Side-chain preferences of a minibinder directed at a restriction endonuclease

The target is a restriction endonuclease, a DNA-cleaving enzyme, or possibly one domain of it. The site examined here comprises a strand near its amino terminus, the helix that follows, and neighbouring loops.

The target sequence is: MNVEKQDATKKLADFSYSLFTLEDVKYYFQIVIDTNTTLFPNIESVSISEHLKISLDKFVPLAKAIDTEKARSEWIVAPVLSELWDITKHRISLFSGIDFNVDAKHGLKGRCDFIVSLSLDQLLLQTPVITIVEAKKDNIKGGYGQCISTMVAAQRFNNKASCDIKSIYGIVTTGTNWQFLKLEGKLAYIDTVEYHITTPDKILGVLSHVIKVK

The starting design, a minibinder of 67 residues, is: MSDDDEDVLKLRIELPPDITDEEADAVAKAVEEAFDAAGGEKELAWDDEDKILFIRLYRTAAARRRQ

Predicted starting complex, target first:
């Protein structure tokens, strides 16, 4: 169908994750948003390594000074996720900056900042995907469409492999602020609690919990 | 609680799976013409895989910016 009239009808196939607004995701994928649920009310902090403490002490100020999405991703987000990988004794696979093209005809395609899988295969992304992480410079709310569309893609990726995974977790983070999301069926939760890098033990507590809940 | 949905008319039109491009274009045009007198902004999107036409009609430009 060529529907390019009056400022052109958009084709879903021409979308990618970063082009979806939150309203687009609600409408095109029939997602219902819940903003009134505290996802982790009883979460316990986990001990973090001395290596992460020193790394964050040094590099959080540097990333904030540079103040780009890439710097925050490189010096804050990646070290936190590396700690998770160590905490799990490398029993997850962690991917950074890969293409995740699951349902291109619906725009569920594009590059993802970080993906966590329960598979041990670190060479190729395999099911089950459980966590999507989107790094932003600022404006966490502006990242919800991208994050949720990628979480929908993760659902479809797992479903194609007949994986019995009920929940996909998502994170939109500036490195300093961390917003957790959960997608179950058509219901996307945006956690009432936002976490800060000054308590990385709480962030790792949530991340560790997410890995174990299956 | 969101009141933004009251400023946006949303239509999801499922078309027959064998619809031609010409017929789908005609439906989209008819919908646009029906809402031209409304004075707001329109966004149309097409799902070619499932043959679904999505329409959002905003009562004002301000309503669109809130989306």
């Amino acid at each position: 169908m060529n529907v390019e009239k009056q400022d052109a009808t958009k084709k879903l196939a021409d979308f990618s994750y970063s082009l979806f607004t939150l309203e687009d995701v609600k409408y095109y994928f029939q997602i219902v948003i819940d903003t009134n649920t505290t996802l982790f009310p009883n979460i316990e902090s986990v001990s973090i390594s001395e290596h992460l403490k020193i790394s964050l002490d040094k590099f959080v100020p540097l990333a904030k000074a540079i103040d780009t999405e890439k710097a925050r991703s490189e010096w804050i987000v990646a070290p936190v996720l590396s700690e998770l990988w160590d905490i799990t004794k490398h029993r997850i696979s962690l991917f950074s900056g890969i293409d995740f093209n699951v349902d291109a005809k619906h725009g569920l395609k594009g590059r993802c900042d970080f993906i966590v899988s329960l598979s041990l295969d670190q060479l190729l992304l395999q099911t089950p995907v459980i966590t999507i992480v989107e790094a932003k410079k600022d404006n966490i709310k502006g990242g919800y469409g991208q994050c949720i569309s990628t979480m929908v893609a993760a659902q479809r990726f797992n479903n194609k492999a007949s994986c019995d995974i009920k929940s996909i977790y998502g994170i939109v983070t500036t490195g300093t602020n961390w917003q957790f999301l959960k997608l179950e069926g058509k219901l996307a939760y945006i956690d009432t609690v936002e976490y800060h890098i000054t308590t990385p033990d709480k962030i790792l507590g949530v991340l560790s919990h997410v890995i174990k809940v299956k | 609680m969101s009141d933004d949905d009251e400023d946006v008319l949303k239509l999801r039109i499922e078309l027959p799976p064998d619809i031609t491009d010409e017929e789908a274009d005609a439906v989209a045009k008819a919908v646009e013409e029906a809402f031209d007198a409304a004075g707001g902004e329109k966004e149309l999107a097409w799902d070619d895989e499932d043959k679904i036409l999505f329409i959002r009609l905003y009562r004002t430009a301000a309503a669109r910016r809130r989306q």

All structures and all shifts in binding are computed, and none has been checked by experiment. In the starting model, the binder's second strand pairs with the target strand around T9 to K11, while its first and third strands face the target helix carrying E23, D24, Y27 and Y28. A binder loop reaches target K105 and H106, and the binder's first helix lies beside target M1. Each variant is made from, and compared with, the best design up to that point, called the working design.

L44D, when placed in the working design, shifts predicted binding unfavourably. L44, in the binder's second strand, rests against target T9 and shares a main-chain hydrogen bond with target K10. With aspartate, no reliable bound arrangement emerges. A short, charged side chain is probably a poor partner for the threonine methyl group, and aspartate also tends to disfavour strands. Leucine is retained.

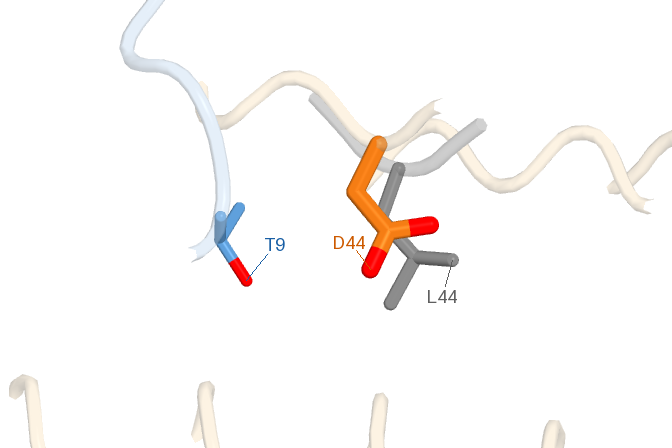
L44D beside target T9, with the old side chain in gray, the new one in orange and the target in blue. Each close-up shows one of several predicted models, with close polar atoms joined by dashes; a bond that most other predictions lack is treated as absent in the text.

The A45G variant is predicted to associate with the target less readily than the working design. A45, next along the same binder strand, touches target Y28, whereas the glycine variant cannot be placed with confidence. Glycine removes the only side-chain carbon and loosens the backbone, either of which could account for the loss.

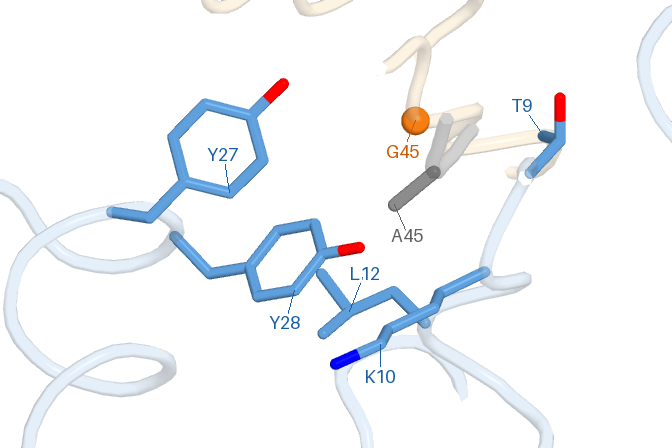
A45G among target T9, K10, L12, Y27 and Y28.

Consider R56N, which lowers the computed affinity. From the binder's third strand, R56 forms a salt bridge with target D24, lies against Y27 and hydrogen-bonds to Y28. Asparagine leaves the binding mode uncertain. Being neutral and much shorter, it is unlikely to reproduce this combination of charge pairing and reach.

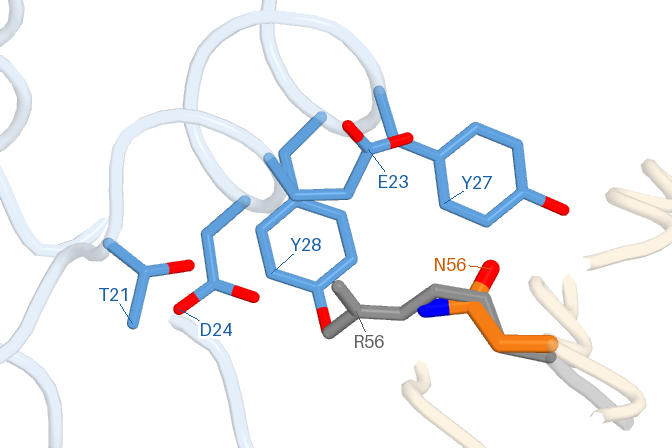
R56N, superposed on the earlier pose, with target T21, E23, D24, Y27 and Y28.

Following D47L, the binder is expected to hold the target less tightly. D47, in the binder's second strand, contacts target L12 and hydrogen-bonds to target H106, and the leucine variant yields no dependable complex. Although leucine might seem a natural neighbour for L12, it has neither charge nor a hydrogen-bonding side chain, which suggests that the carboxylate matters more here than added nonpolar surface.

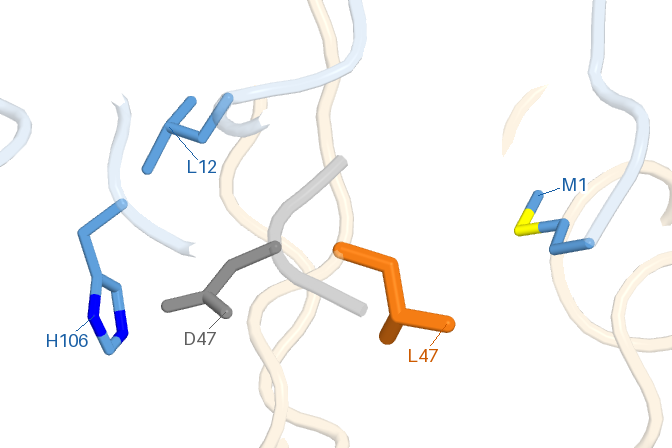
D47L, superposed on the earlier pose, with target M1, L12 and H106.

D21I, introduced into the binder's first helix, moves modelled binding in an unfavourable direction. D21 lies against target M1 and hydrogen-bonds to its backbone, while with isoleucine the binder's position is unresolved. Loss of that bond is one possible cause. Another is a disturbance of the binder itself, since aspartate often stabilises the beginning of a helix.

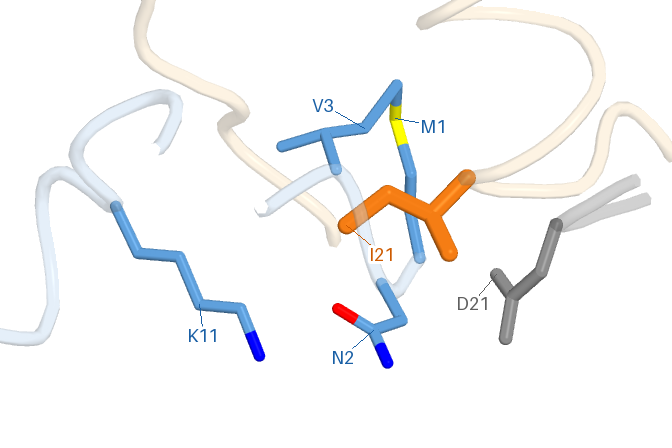
D21I, overlaid on the earlier pose, near target M1, N2, V3 and K11.

The F54I variant is computed to engage the target less readily. F54, in the binder's third strand, packs against both Y27 and Y28 of the target, and no trustworthy pose is obtained with isoleucine. Hydrophobicity alone therefore seems insufficient, perhaps because a smaller, branched side chain cannot cover the tyrosines as a flat ring does.

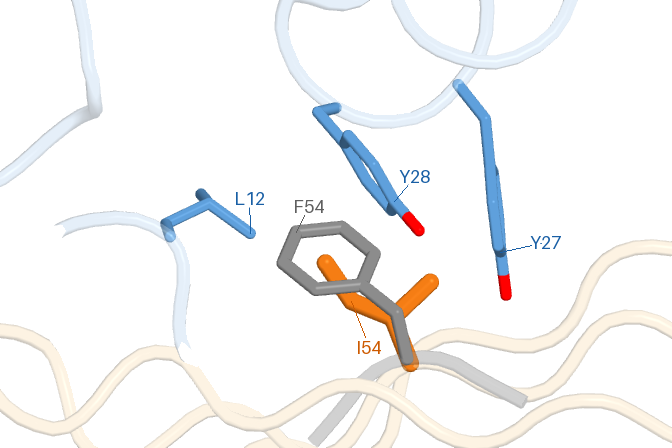
F54I, overlaid on the earlier pose, with target L12, Y27 and Y28.

Consider W46D, for which predicted affinity falls. Binder W46 pairs through its backbone with target K10 and L12 and also packs against target M1. The aspartate variant has no well-defined placement. Main-chain bonds are in principle still available to it, so the likely costs are the loss of the large ring and a less stable second strand.

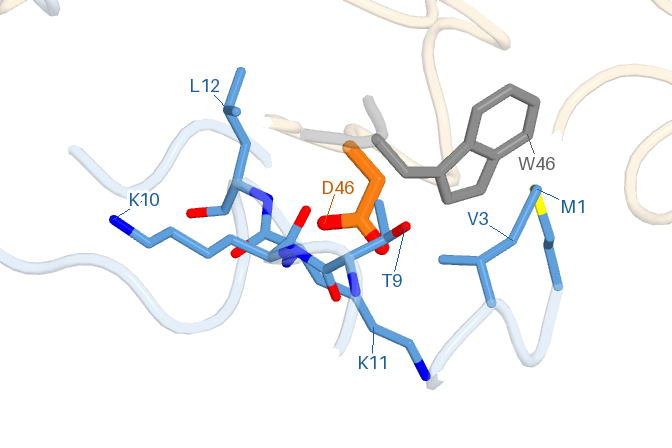
W46D, set on the earlier pose, among target M1, V3, T9, K10, K11 and L12.

Following K10R, the binder is predicted to bind about as tightly as the working design. K10 of the binder's first strand forms a salt bridge with target E23 and leans on target Y27. Arginine preserves both interactions and adds a hydrogen bond to Y27, with no evident benefit. The starting sequence remains the working design.

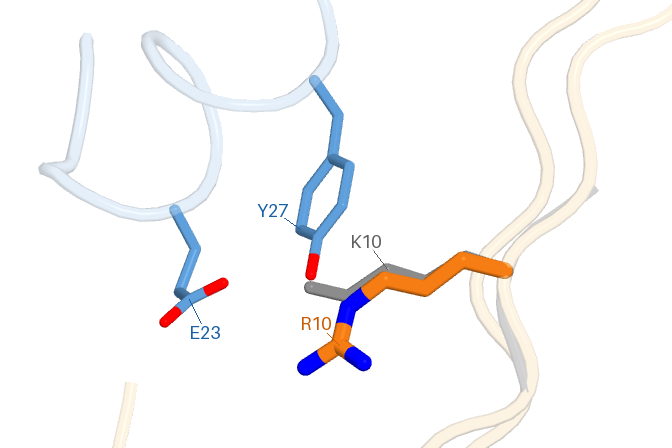
Binder K10R with target E23 and Y27.

A45V, when placed in the working design, produces a large favourable shift in predicted binding. Where alanine reaches only target Y28, valine contacts L12, F15 and Y28. Its extra methyl groups appear to fill a hydrophobic recess between the target's strand and helix, and its branched shape suits a strand. Glycine, alanine and valine thus form a consistent series in which more nonpolar bulk is favoured. A45V is carried forward.

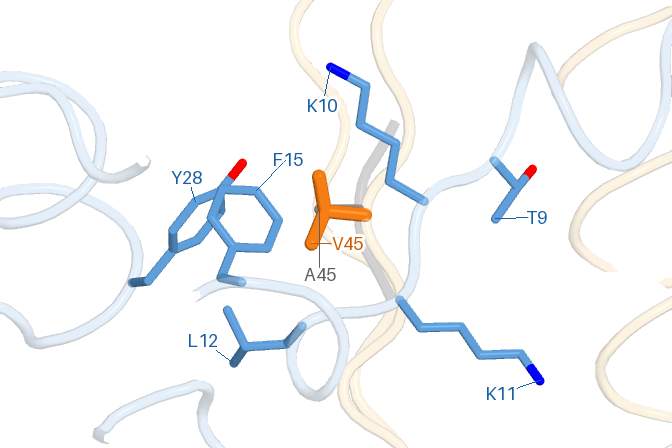
A45V among target T9, K10, K11, L12, F15 and Y28.

The R56Y variant is predicted to associate far less readily than this new working design. Tyrosine still lies on target Y27, but the salt bridge with D24 becomes a neutral hydrogen bond and the bond to Y28 disappears. Elsewhere, binder V45 gains a contact with target K10, and binder Q67 loses its contact with target E23. A hydrogen bond to D24 is apparently no replacement for a complementary charge.

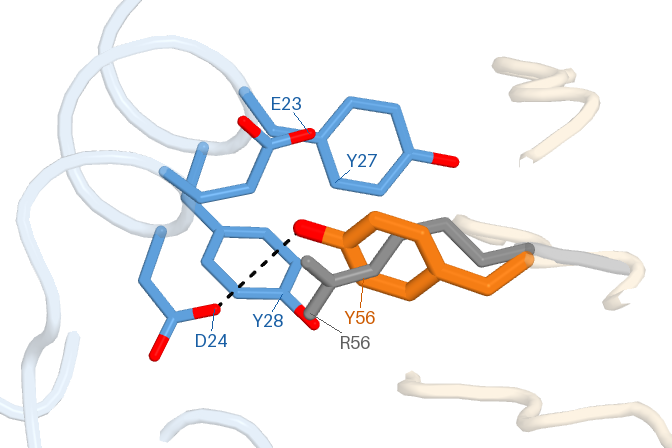
R56Y facing target E23, D24, Y27 and Y28.

Consider R56I, which reduces modelled affinity relative to the working design. Isoleucine keeps the packing against target Y27 but gives up the polar interactions with D24 and Y28. Asparagine, tyrosine and isoleucine differ widely in shape, yet all lack a positive charge and all fare worse, which points to the guanidinium group as the important feature. R56 stays.

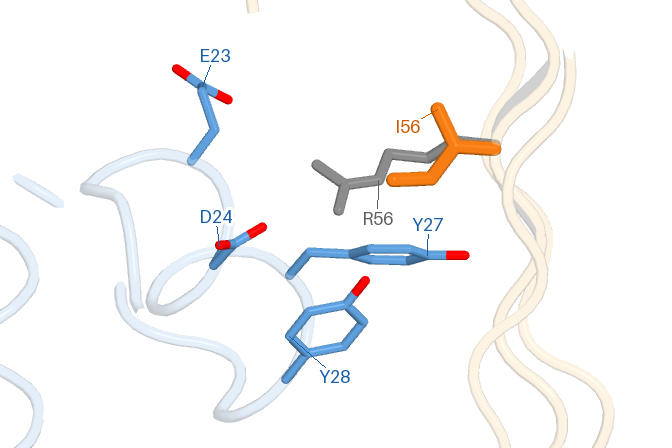
R56I facing target E23, D24, Y27 and Y28.

Following D47Q, the binder is expected to bind far less tightly. In the current model, binder D47 shows only its packing against target L12. Glutamine keeps this and both touches and hydrogen-bonds to target H106, so the contacts do not explain the result. Glutamine and leucine are both larger than aspartate and both remove a negative charge near target K105, so size or electrostatics may be involved.

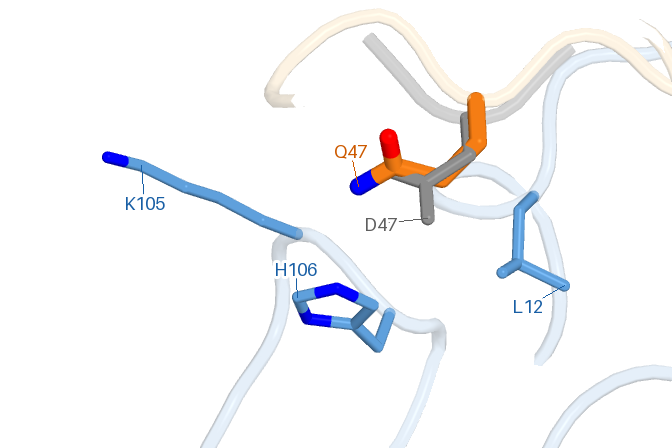
D47Q with target L12, K105 and H106.

K10R, now placed in the design that carries V45, shifts computed binding unfavourably. Lysine and arginine each bridge to target E23 and rest on Y27, and the additional hydrogen bond seen earlier with arginine is absent. These contacts offer no clear cause, but the comparison shows that a substitution neutral in one background need not be neutral in another. Lysine is kept.

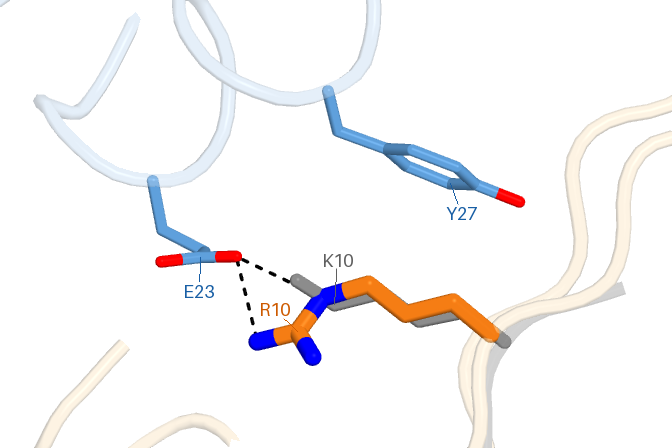
Binder K10R in the V45 background, beside target E23 and Y27.

The I55P variant is predicted to associate more readily than the working design. Position 55 lies between F54 and R56 in the binder's third strand, and its backbone hydrogen-bonds to target Y27 both before and after the substitution. The unchanged contact leaves the gain unexplained. Proline usually disrupts strands, but here its ring may hold the backbone in a shape that presents its neighbours to the target tyrosines. I55P joins A45V in the working design.

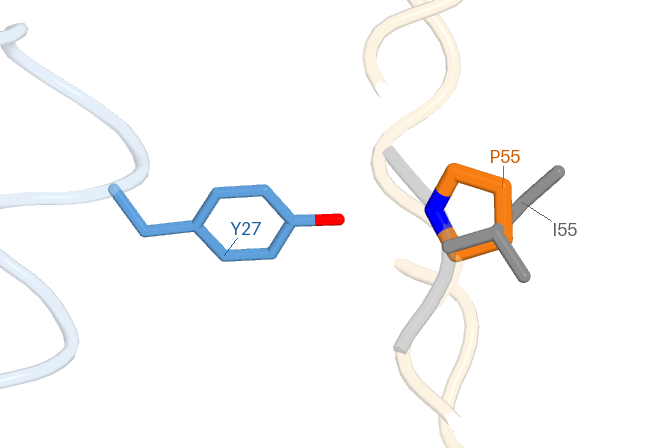
I55P next to target Y27.

Consider D25L, which lowers the predicted affinity. D25, in the binder's first helix, touches target M1 in the starting model but has no persistent partner in the working design. Leucine reaches target M1 and Q6, so the decline comes despite added contact. One possibility is that packing on an exposed chain end does not repay the loss of a well-solvated surface charge.

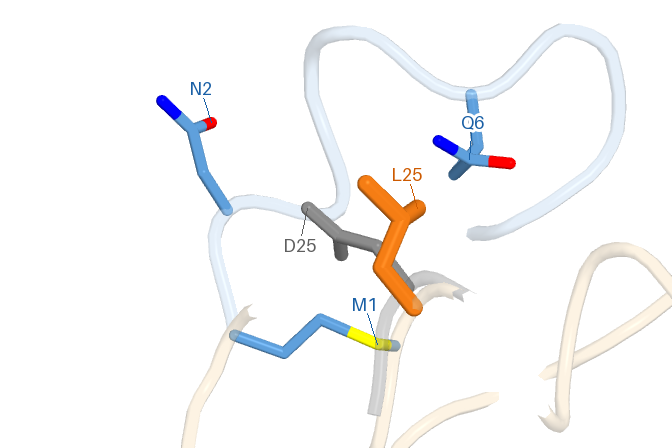
D25L near target M1, N2 and Q6.

Following F54R, modelled binding is far weaker. The phenyl ring that lies against target Y27 and Y28 gives way to a flexible, charged chain, and the complex can no longer be modelled with any certainty. Arginine serves well beside these tyrosines at binder position 56, where target D24 balances its charge, but position 54 probably offers no such partner.

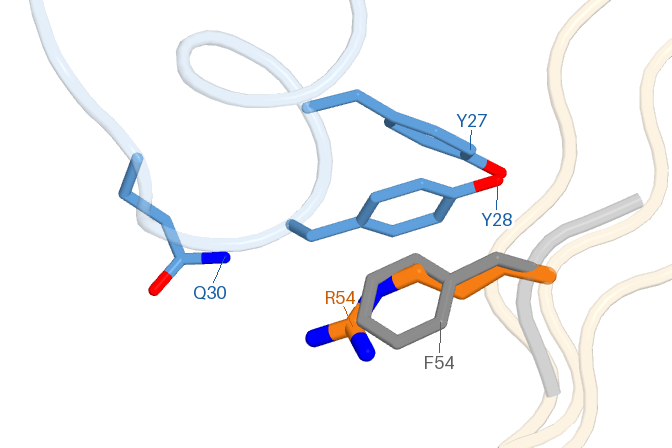
F54R with target Y27, Y28 and Q30.

E32N, when placed in the working design, leaves predicted binding about where it was. E32, in the binder's first helix, hydrogen-bonds to target T9, whereas asparagine bonds to the backbone of target D7. Binder A28 also gains packing against target Q6, and the backbone of binder K29 gains a hydrogen bond to it. These peripheral contacts seem roughly interchangeable, and the substitution is not adopted.

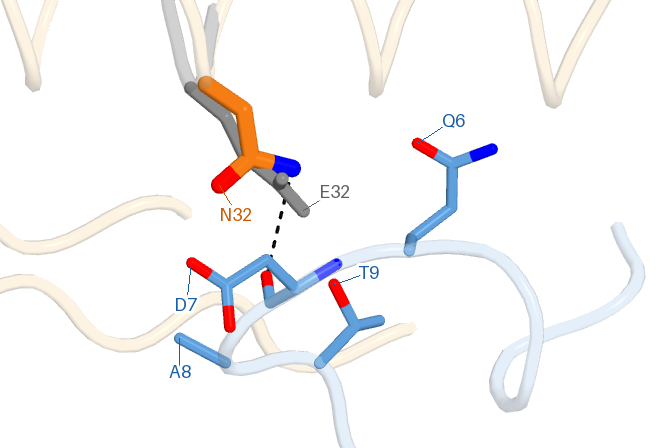
E32N alongside target Q6, D7, A8 and T9.

The F54W variant is computed to associate far less readily than the working design. Tryptophan packs against target Y27 and Y28 as phenylalanine does, while binder R64 now comes close to the like-charged target K10. That repulsion may contribute, and the larger ring may fit less well despite having the same partners. Together with isoleucine and arginine, this result suggests a position selective for both size and chemistry.

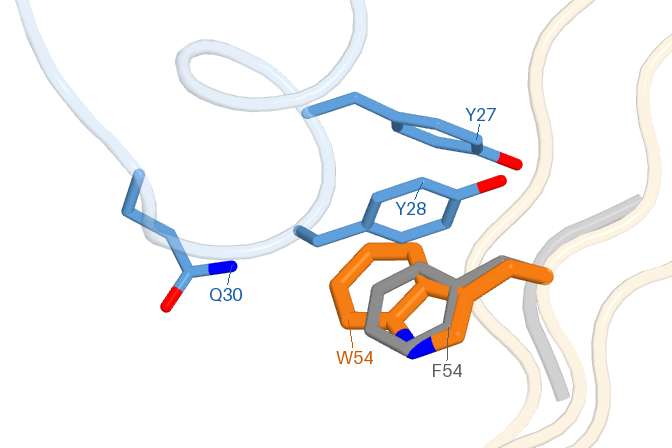
F54W with target Y27, Y28 and Q30.

The best design of the series therefore carries A45V and I55P. Its interface is modelled with confidence, and its predicted binding is far better than that of the starting design.

Its sequence is: MSDDDEDVLKLRIELPPDITDEEADAVAKAVEEAFDAAGGEKELVWDDEDKILFPRLYRTAAARRRQ

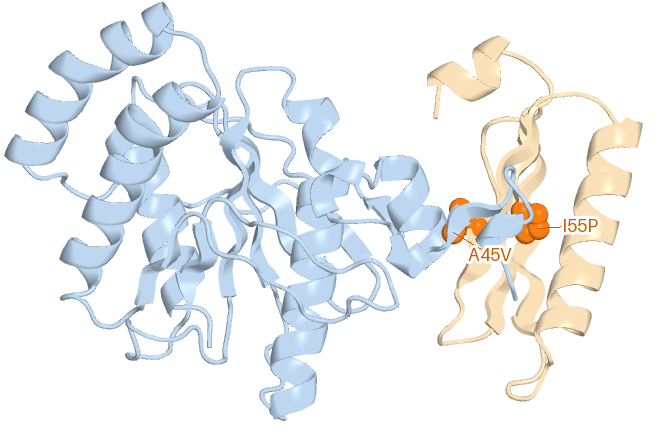
The whole final complex, with the target in pale blue, the binder in pale orange and the side chains introduced by A45V and I55P as orange spheres.

Taken together, the predictions favour a binder that pairs a strand with the target backbone at K10 and L12 while covering target Y27 and Y28. On that binder strand, they favour L44 and W46 on either side of a valine at 45, which reaches target L12, F15 and Y28, followed by aspartate at 47 near target H106. Against the target helix, they favour phenylalanine at binder position 54, proline at 55, arginine at 56 to pair with target D24, and lysine at 10 to pair with target E23. They disfavour aspartate at binder positions 44 or 46, glycine at 45, neutral replacements at 47 or 56, a smaller, larger or charged residue at 54, and hydrophobic replacements for the aspartates at 21 and 25. Additional contacts are not enough in themselves, and the largest predicted gain comes from a modest increase in nonpolar bulk at the centre of the site.